Client: The target is a thioesterase domain-containing protein from Corynebacterium.

Target sequence: MKFDHLIQKAADAPLTTDELEEFNALNTGFDAALSIRYTHISASGTRAQIHVTDTHLQPMGLVHGGVFTAIAESVGSVAGCCAAGGPVVGVNNNTDFIRSVGAGVIEAEATPIHLGRSTQVWEVHLNHRGNIVARTTLRTLVLDRELGDSG

Starting nanobody binder: QVQLVESGGALVQPGGSLRLSCAASGFTFSDYIMRWYRQAPGKEREWVATISRSGSGTAYEDSVKGRFTISRDDARNTVYLQMNSLKPEDTAVYYCAKHNIDYDTNTAYSSWGQGTQVTVSS

The predicted pose of the binder on its target:
Amino acid sequence: MKFDHLIQKAADAPLTTDELEEFNALNTGFDAALSIRYTHISASGTRAQIHVTDTHLQPMGLVHGGVFTAIAESVGSVAGCCAAGGPVVGVNNNTDFIRSVGAGVIEAEATPIHLGRSTQVWEVHLNHRGNIVARTTLRTLVLDRELGDSG
Amino acid sequence: QVQLVESGGALVQPGGSLRLSCAASGFTFSDYIMRWYRQAPGKEREWVATISRSGSGTAYEDSVKGRFTISRDDARNTVYLQMNSLKPEDTAVYYCAKHNIDYDTNTAYSSWGQGTQVTVSS
């Protein structure tokens, strides 16, 4: 995978500013479509931001609940890979939507609840201007192989 | 007590090959991801390769991909690094590492060997 070396470096120590810029520049797929920007990546946790735009909004003009779920999945999974020193996959994402957001910056922070040999549990808090707006429990499975073979 | 002992480092000419070994003891070897790192003079230690617990998954730093192969032999508690097509920039002390989780603090850390010197010079 294009950022395997950054994940392996993060398993040792938090990514430096230059390494974090490289990670964000390699961002693709759904994370890139949501304009997720990582601000801290380490084996003990990750932080990221979304600057809200029209593409994040549901028809009533509020941030779609799926955006909260998606950033939580991403920040929790990256932290999981760093902690495991290898790939993980999401098994369950349970997100509580607490307050609405219409504009500004959503900040997400993943911290570990449990780091097992095969199973990890991450807590992700999503904040807007210092107030919690969503909370996620993410369960991941540590894989014994590279991702990207048959799926 | 976790113990990791690297061997096989040598002086070789560019284009040459070496096989590094790391003998492990003091833990259940088959339960852990194992990794190789290297540290060139005046530089930070950098990741080189990772092998999964079963040996079925591997990952490599871009500059060594296609030239280096990590493998493990759980019966001998040993991890290997086969290095082919060696270049002067591969000159470094090579370390094997055990990837650990501290379950009390939910943090990851590495246990390190003493290292083995690889020198590639014309």
């Amino acid at each position: 995978m294009k950022f395997d070396h950054l994940i392996q470096k993060a398993a040792d120590a938090p990514l430096t500013t230059d390494e974090l810029e490289e990670f964000n520049a390699l961002n693709t797929g759904f994370d890139a479509a949501l304009s997720i920007r990582y601000t801290h990546i380490s084996a003990s946790g990750t932080r990221a931001q979304i600057h809200v735009t029209d593409t994040h909004l549901q028809p009533m003009g509020l941030v779609h609940g799926g955006v909260f779920t998606a950033i939580a999945e991403s920040v929790g999974s990256v932290a999981g890979c760093c902690a495991a020193g290898g790939p993980v996959v999401g098994v369950n994402n349970n997100t509580d939507f607490i307050r609405s957001v219409g504009a500004g910056v959503i900040e997400a922070e993943a911290t570990p609840i449990h780091l097992g040999r095969s199973t990890q549990v991450w807590e992700v808090h999503l904040n807007h201007r210092g107030n919690i707006v969503a909370r996620t429990t993410l369960r991941t499975l540590v894989l014994d192989r590279e991702l990207g073979d048959s799926g | 007590q976790v113990q990791l002992v690297e061997s096989g480092g040598a002086l070789v000419q560019p284009g040459g090959s070496l096989r590094l070994s790391c003998a492990a003891s003091g833990f259940t070897f088959s339960d852990y991801i194992m990794r190789w790192y290297r540290q060139a003079p005046g530089k930070e230690r950098e990741w080189v390769a990772t092998i999964s617990r079963s040996g079925s998954g591997t990952a490599y730093e871009d500059s060594v991909k296609g030239r280096f192969t990590i493998s493990r032999d759980d019966a001998r508690n040993t991890v290997y690094l086969q290095m082919n097509s060696l270049k002067p920039e591969d000159t470094a002390v090579y370390y094997c590492a055990k990837h650990n989780i501290d379950y009390d603090t939910n943090t990851a850390y590495s246990s390190w060997g003493q290292g083995t010197q690889v020198t590639v010079s014309s």

All structures and binding effects here are computed, not measured.

What happens to affinity when S56→D/A59→Y is introduced into the binder?

Consultant: Predicted affinity rises, and this variant becomes the reference. In CDR2, S56 hydrogen-bonds to target D144, whereas D56 forms a salt bridge with target R145, despite D144's like charge nearby. A59 only grazes the target, while the larger Y59 rests against the target's helical D4 and Q8. Either substitution could supply the gain.

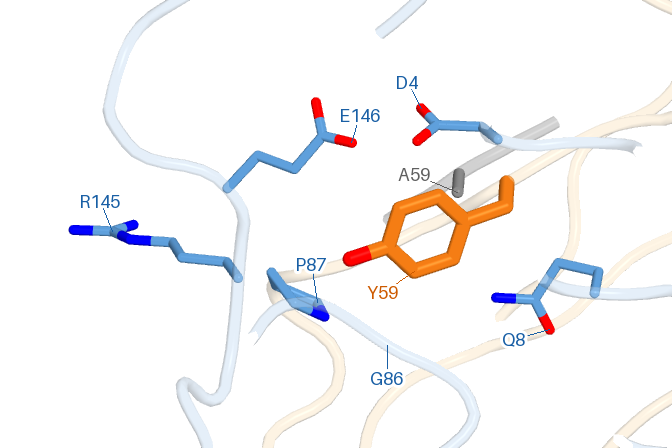
Binder A59→Y near target D4 and Q8, with the old side chain gray, the new one orange and target residues blue. Throughout, dashed lines are the polar contacts of just the one model drawn; a bond that most other predictions lack is treated as absent in the text.

Client: Does Y59→A/N106→G enhance binding?

Consultant: No, predicted binding falls sharply, so the reference stays. Y59 lies against target D4 and Q8, and N106 in CDR3 against target P112 and L115. The variant cannot be placed reliably on the target, so its contacts are unknown, and this step cannot apportion the loss.

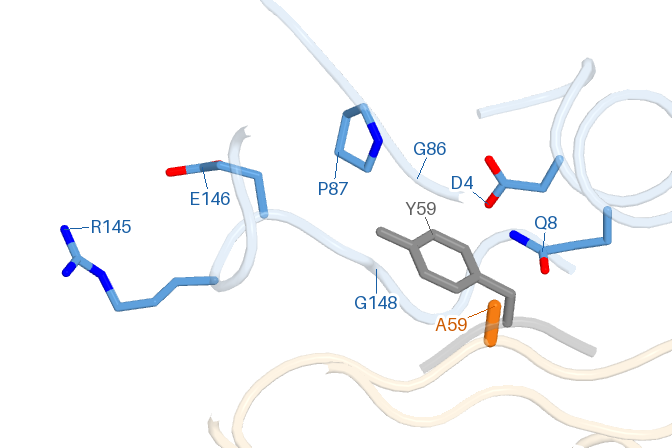
Binder Y59→A near target D4 and Q8.

Client: Is binding preserved with A108→V?

Consultant: Preserved and improved, the prediction says. A108 in CDR3 hardly reaches target A43 and A83, while valine nestles against both, probably filling a small hydrophobic gap. V108 joins D56 and Y59 in the reference.

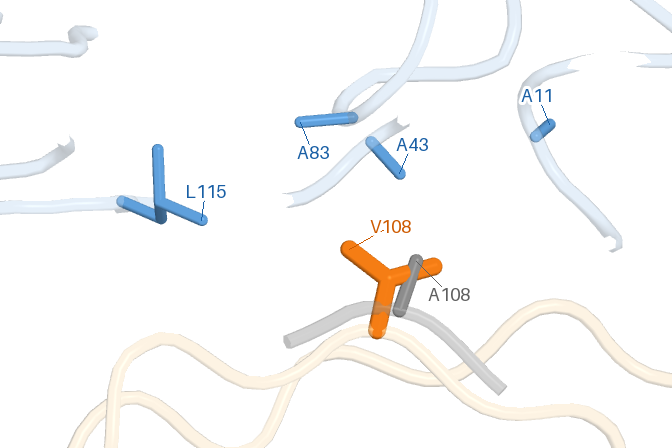
Binder A108→V near target A43 and A83.

Client: Does R53→E make it bind better?

Consultant: No, it is predicted to bind far worse. R53 in CDR2 sits near the like charge of target R117, so glutamate might seem attractive. But R53 hydrogen-bonds to that residue's backbone and, through its own backbone, to target D144. E53 keeps neither bond, and binder S52 and S54 also lose bonds to D144. This network appears to outweigh simple charge matching.

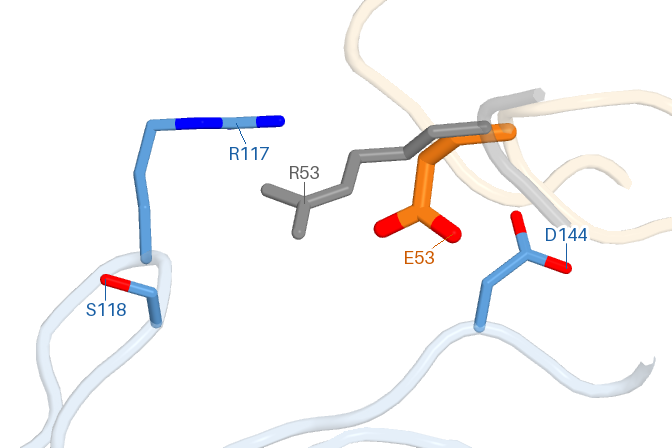
Binder R53→E near target R117 and D144.

Client: Rate S54→N/I101→L: helps, hurts, or neutral?

Consultant: It hurts predicted binding. S54 in CDR2 hydrogen-bonds to target D144, whereas N54 merely leans on it. In CDR3, both I101 and L101 contact target L115. The lost bonds are a plausible cause, despite new salt bridges elsewhere, but neither substitution is tested alone.

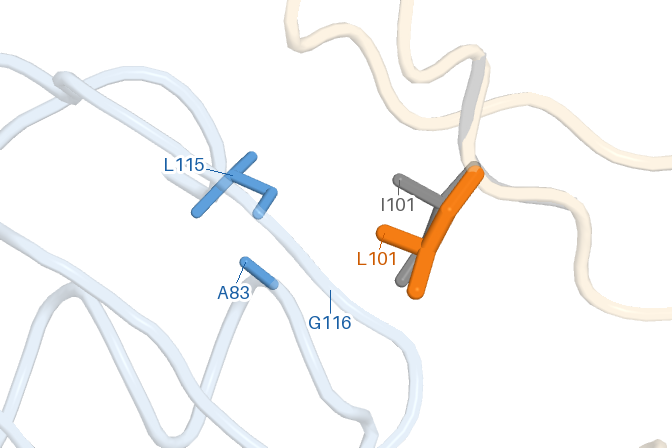
Binder I101→L near target L115 and G116.

Client: What happens to affinity with D31→I/D56→T?

Consultant: Computed affinity holds steady, and the reference is unchanged. I31 in CDR1 still touches target R117 but cannot keep D31's salt bridge. T56 gives up the bridge to target R145, yet also removes a negative charge beside target D144. These effects may offset each other, or the bridges may be worth little.

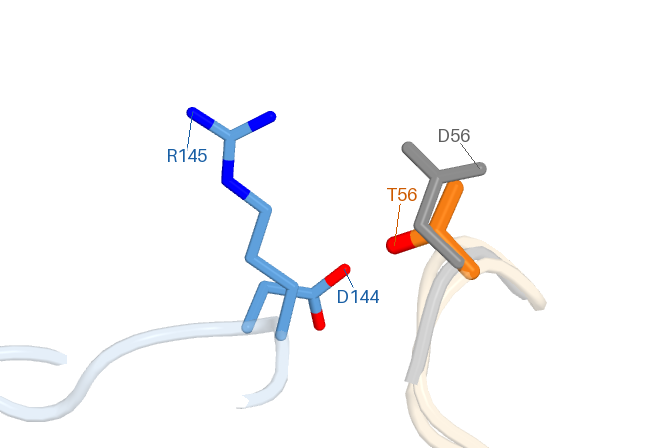
Binder D56→T near target D144 and R145.

Client: Does S52→T enhance binding?

Consultant: No, it greatly reduces predicted binding. S52 in CDR2 hydrogen-bonds to both the backbone and side chain of target D144, and T52 keeps only the backbone bond. The added methyl may misalign the hydroxyl without adding useful contact, though the contacts do not fully explain so large a drop.

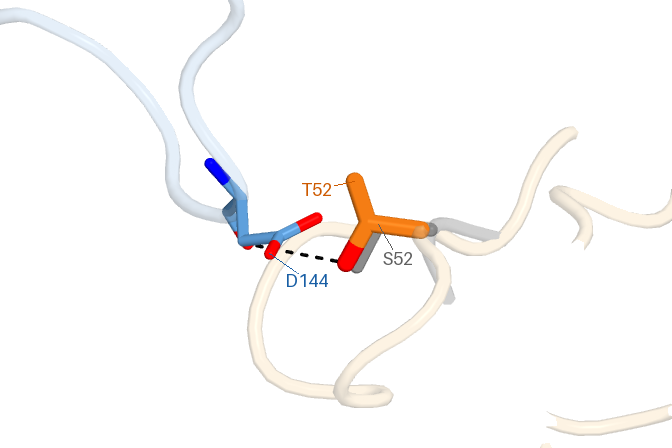
Binder S52→T near target D144.

Client: Is binding preserved with N106→G alone?

Consultant: No, modelled binding is much reduced. N106 lies along a target strand, touching P112, H114 and L115 and hydrogen-bonding to the backbone of I113 and L115. An amide suits such exposed backbone groups. Glycine only brushes target L115 and may also loosen CDR3, where H99 loses its packing against target A84.

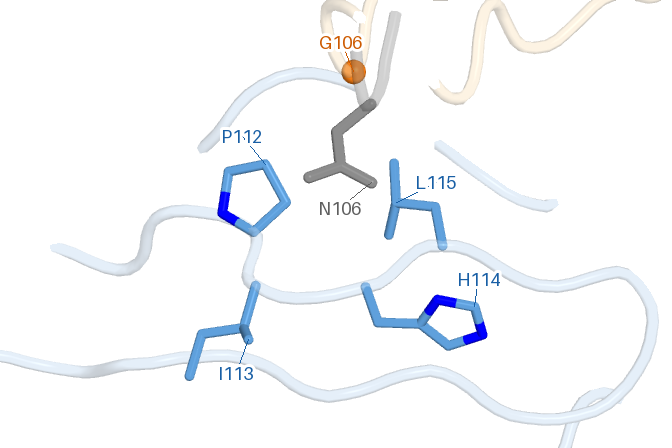
Binder N106→G near target P112, I113, H114 and L115.

Client: Does N106→Y make it bind better?

Consultant: No, it is expected to bind worse. Tyrosine still covers target P112, H114 and L115 and hydrogen-bonds to H114, but the bonds to the strand's backbone disappear. The retained packing may explain why it costs less than glycine.

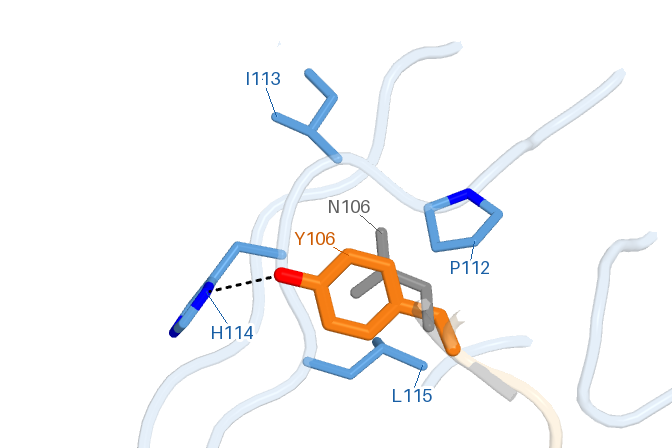
Binder N106→Y near target P112, I113, H114 and L115.

Client: How does H99→L rate: helps, hurts, or neutral?

Consultant: It hurts, by prediction. H99 meets the end of a target helix, hydrogen-bonding to the backbone of A83 and resting on A84. Leucine's side chain cannot form that bond and only skims the site, which suggests that hydrophobic bulk is not enough here.

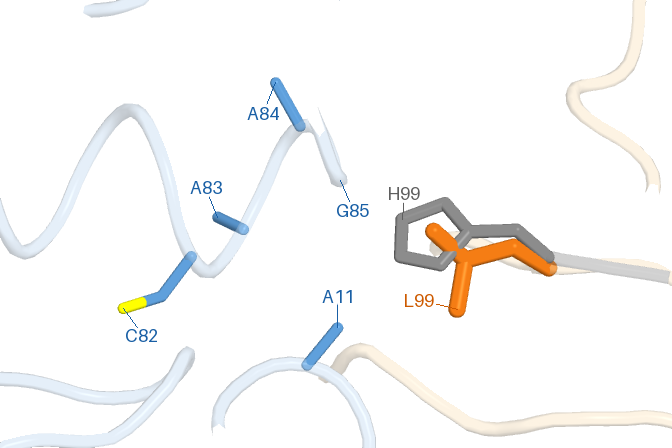
Binder H99→L near target A83, A84 and G85.

Client: What happens to affinity with S52→L/N106→G?

Consultant: Predicted affinity falls. G106 again lets go of the target strand, while L52 trades serine's hydrogen bonds for packing against target P87, D144 and R145. The fall is milder than with N106→G alone, so leucine may partly compensate. Its effect with N106 intact is untested.

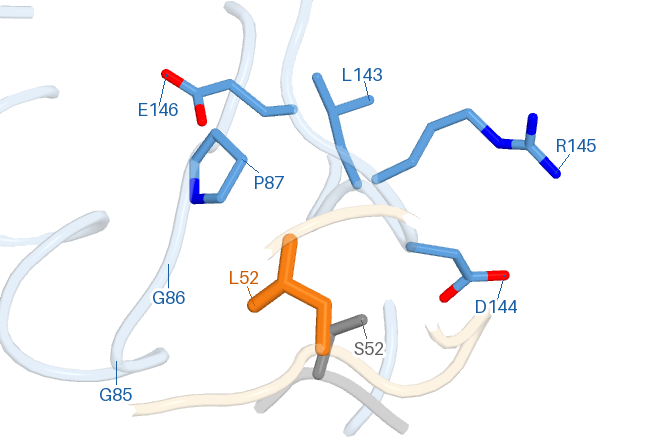
Binder S52→L near target P87, D144 and R145.

Client: Does G55→S enhance binding?

Consultant: No, computed binding is essentially unaltered, and the reference keeps glycine. G55 in CDR2 scarcely meets target D144, and serine finds no lasting partner, so this position seems to offer little direct contact.

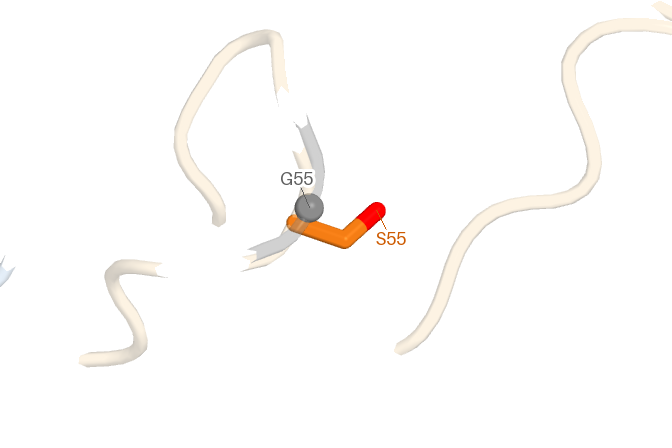
Binder G55→S, with no target residue close enough to draw.

Client: Is binding preserved with H99→K?

Consultant: No, predicted binding drops steeply. Lysine loses histidine's hold on target A83 and A84 and makes only a glancing contact with target A11. Together with the leucine step, this suggests that the site prefers a compact ring able to hydrogen-bond.

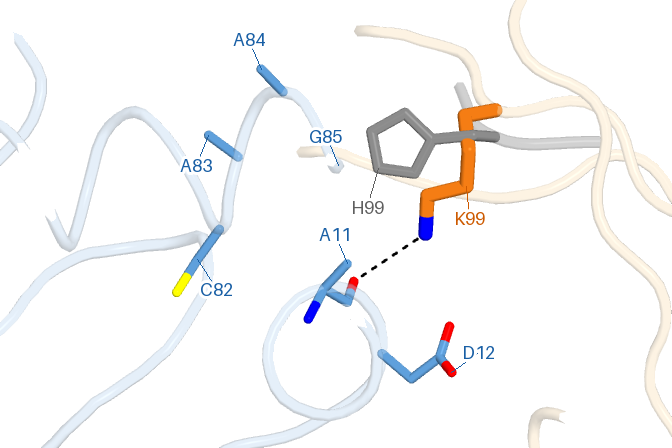
Binder H99→K near target A11, A83 and A84.

Client: Does D31→Y/R53→Y make it bind better?

Consultant: No, it is modelled to bind worse. Y31 stays against target R117 without the salt bridge. Y53 loses arginine's hydrogen bonds and only just reaches target V142 and D144. Earlier steps make position 53 the likelier cause, but this pair does not isolate it.

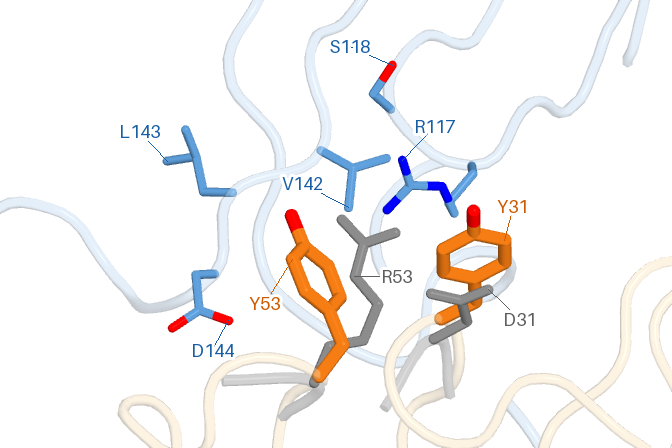
Binder D31→Y/R53→Y near target R117, V142 and D144.

Client: Rate G57→L: helps, hurts, or neutral?

Consultant: It helps predicted binding and enters the reference. G57 in CDR2 makes only faint contact with target D144 and R145, while leucine settles against target loop residues P87, D144, R145 and E146. Proline and the carbon stretches of charged side chains offer packing surface, which apparently outweighs binder S52's lost bond to the D144 backbone.

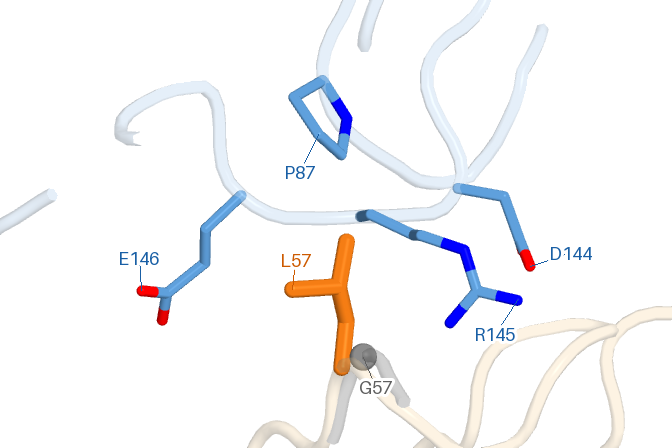
Binder G57→L near target P87, D144, R145 and E146.

Client: Which design is best overall?

Consultant: The one carrying S56→D/G57→L/A59→Y/A108→V. It is predicted to bind far better than the start, with a confidently modelled interface.

Final sequence: QVQLVESGGALVQPGGSLRLSCAASGFTFSDYIMRWYRQAPGKEREWVATISRSGDLTYYEDSVKGRFTISRDDARNTVYLQMNSLKPEDTAVYYCAKHNIDYDTNTVYSSWGQGTQVTVSS

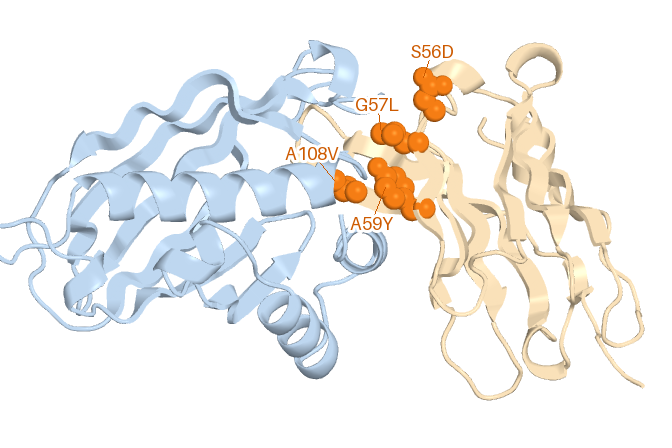
The final complex, with the target pale blue, the binder pale orange and side chains that differ from the start as orange spheres.

Client: What does this target want from a binder?

Consultant: The predictions favor well-placed hydrogen bonds to its backbone: an amide at binder position 106 for target I113 and L115, histidine at 99 for target A83, and arginine at 53 for target R117. Small serines at binder positions 52 and 54 suit target D144, though the evidence for S54 comes from a paired substitution, and leucine at 52 remains an open possibility.

They also favor hydrophobic side chains where small residues fall short: valine at 108 against target A43 and A83, and leucine at 57 against target P87 and the D144 to E146 loop. Binder D56 and Y59 are favored as a pair. Binder R35, Y37, W47, T50 and E61 meet the target's N-terminal helix, but no step tests them.

The predictions argue against glycine or tyrosine at 106, leucine or lysine at 99, threonine at 52 and glutamate at 53. They favor adding packing while keeping most of the hydrogen-bond network, since even a conservative swap or a tempting charge match can be costly.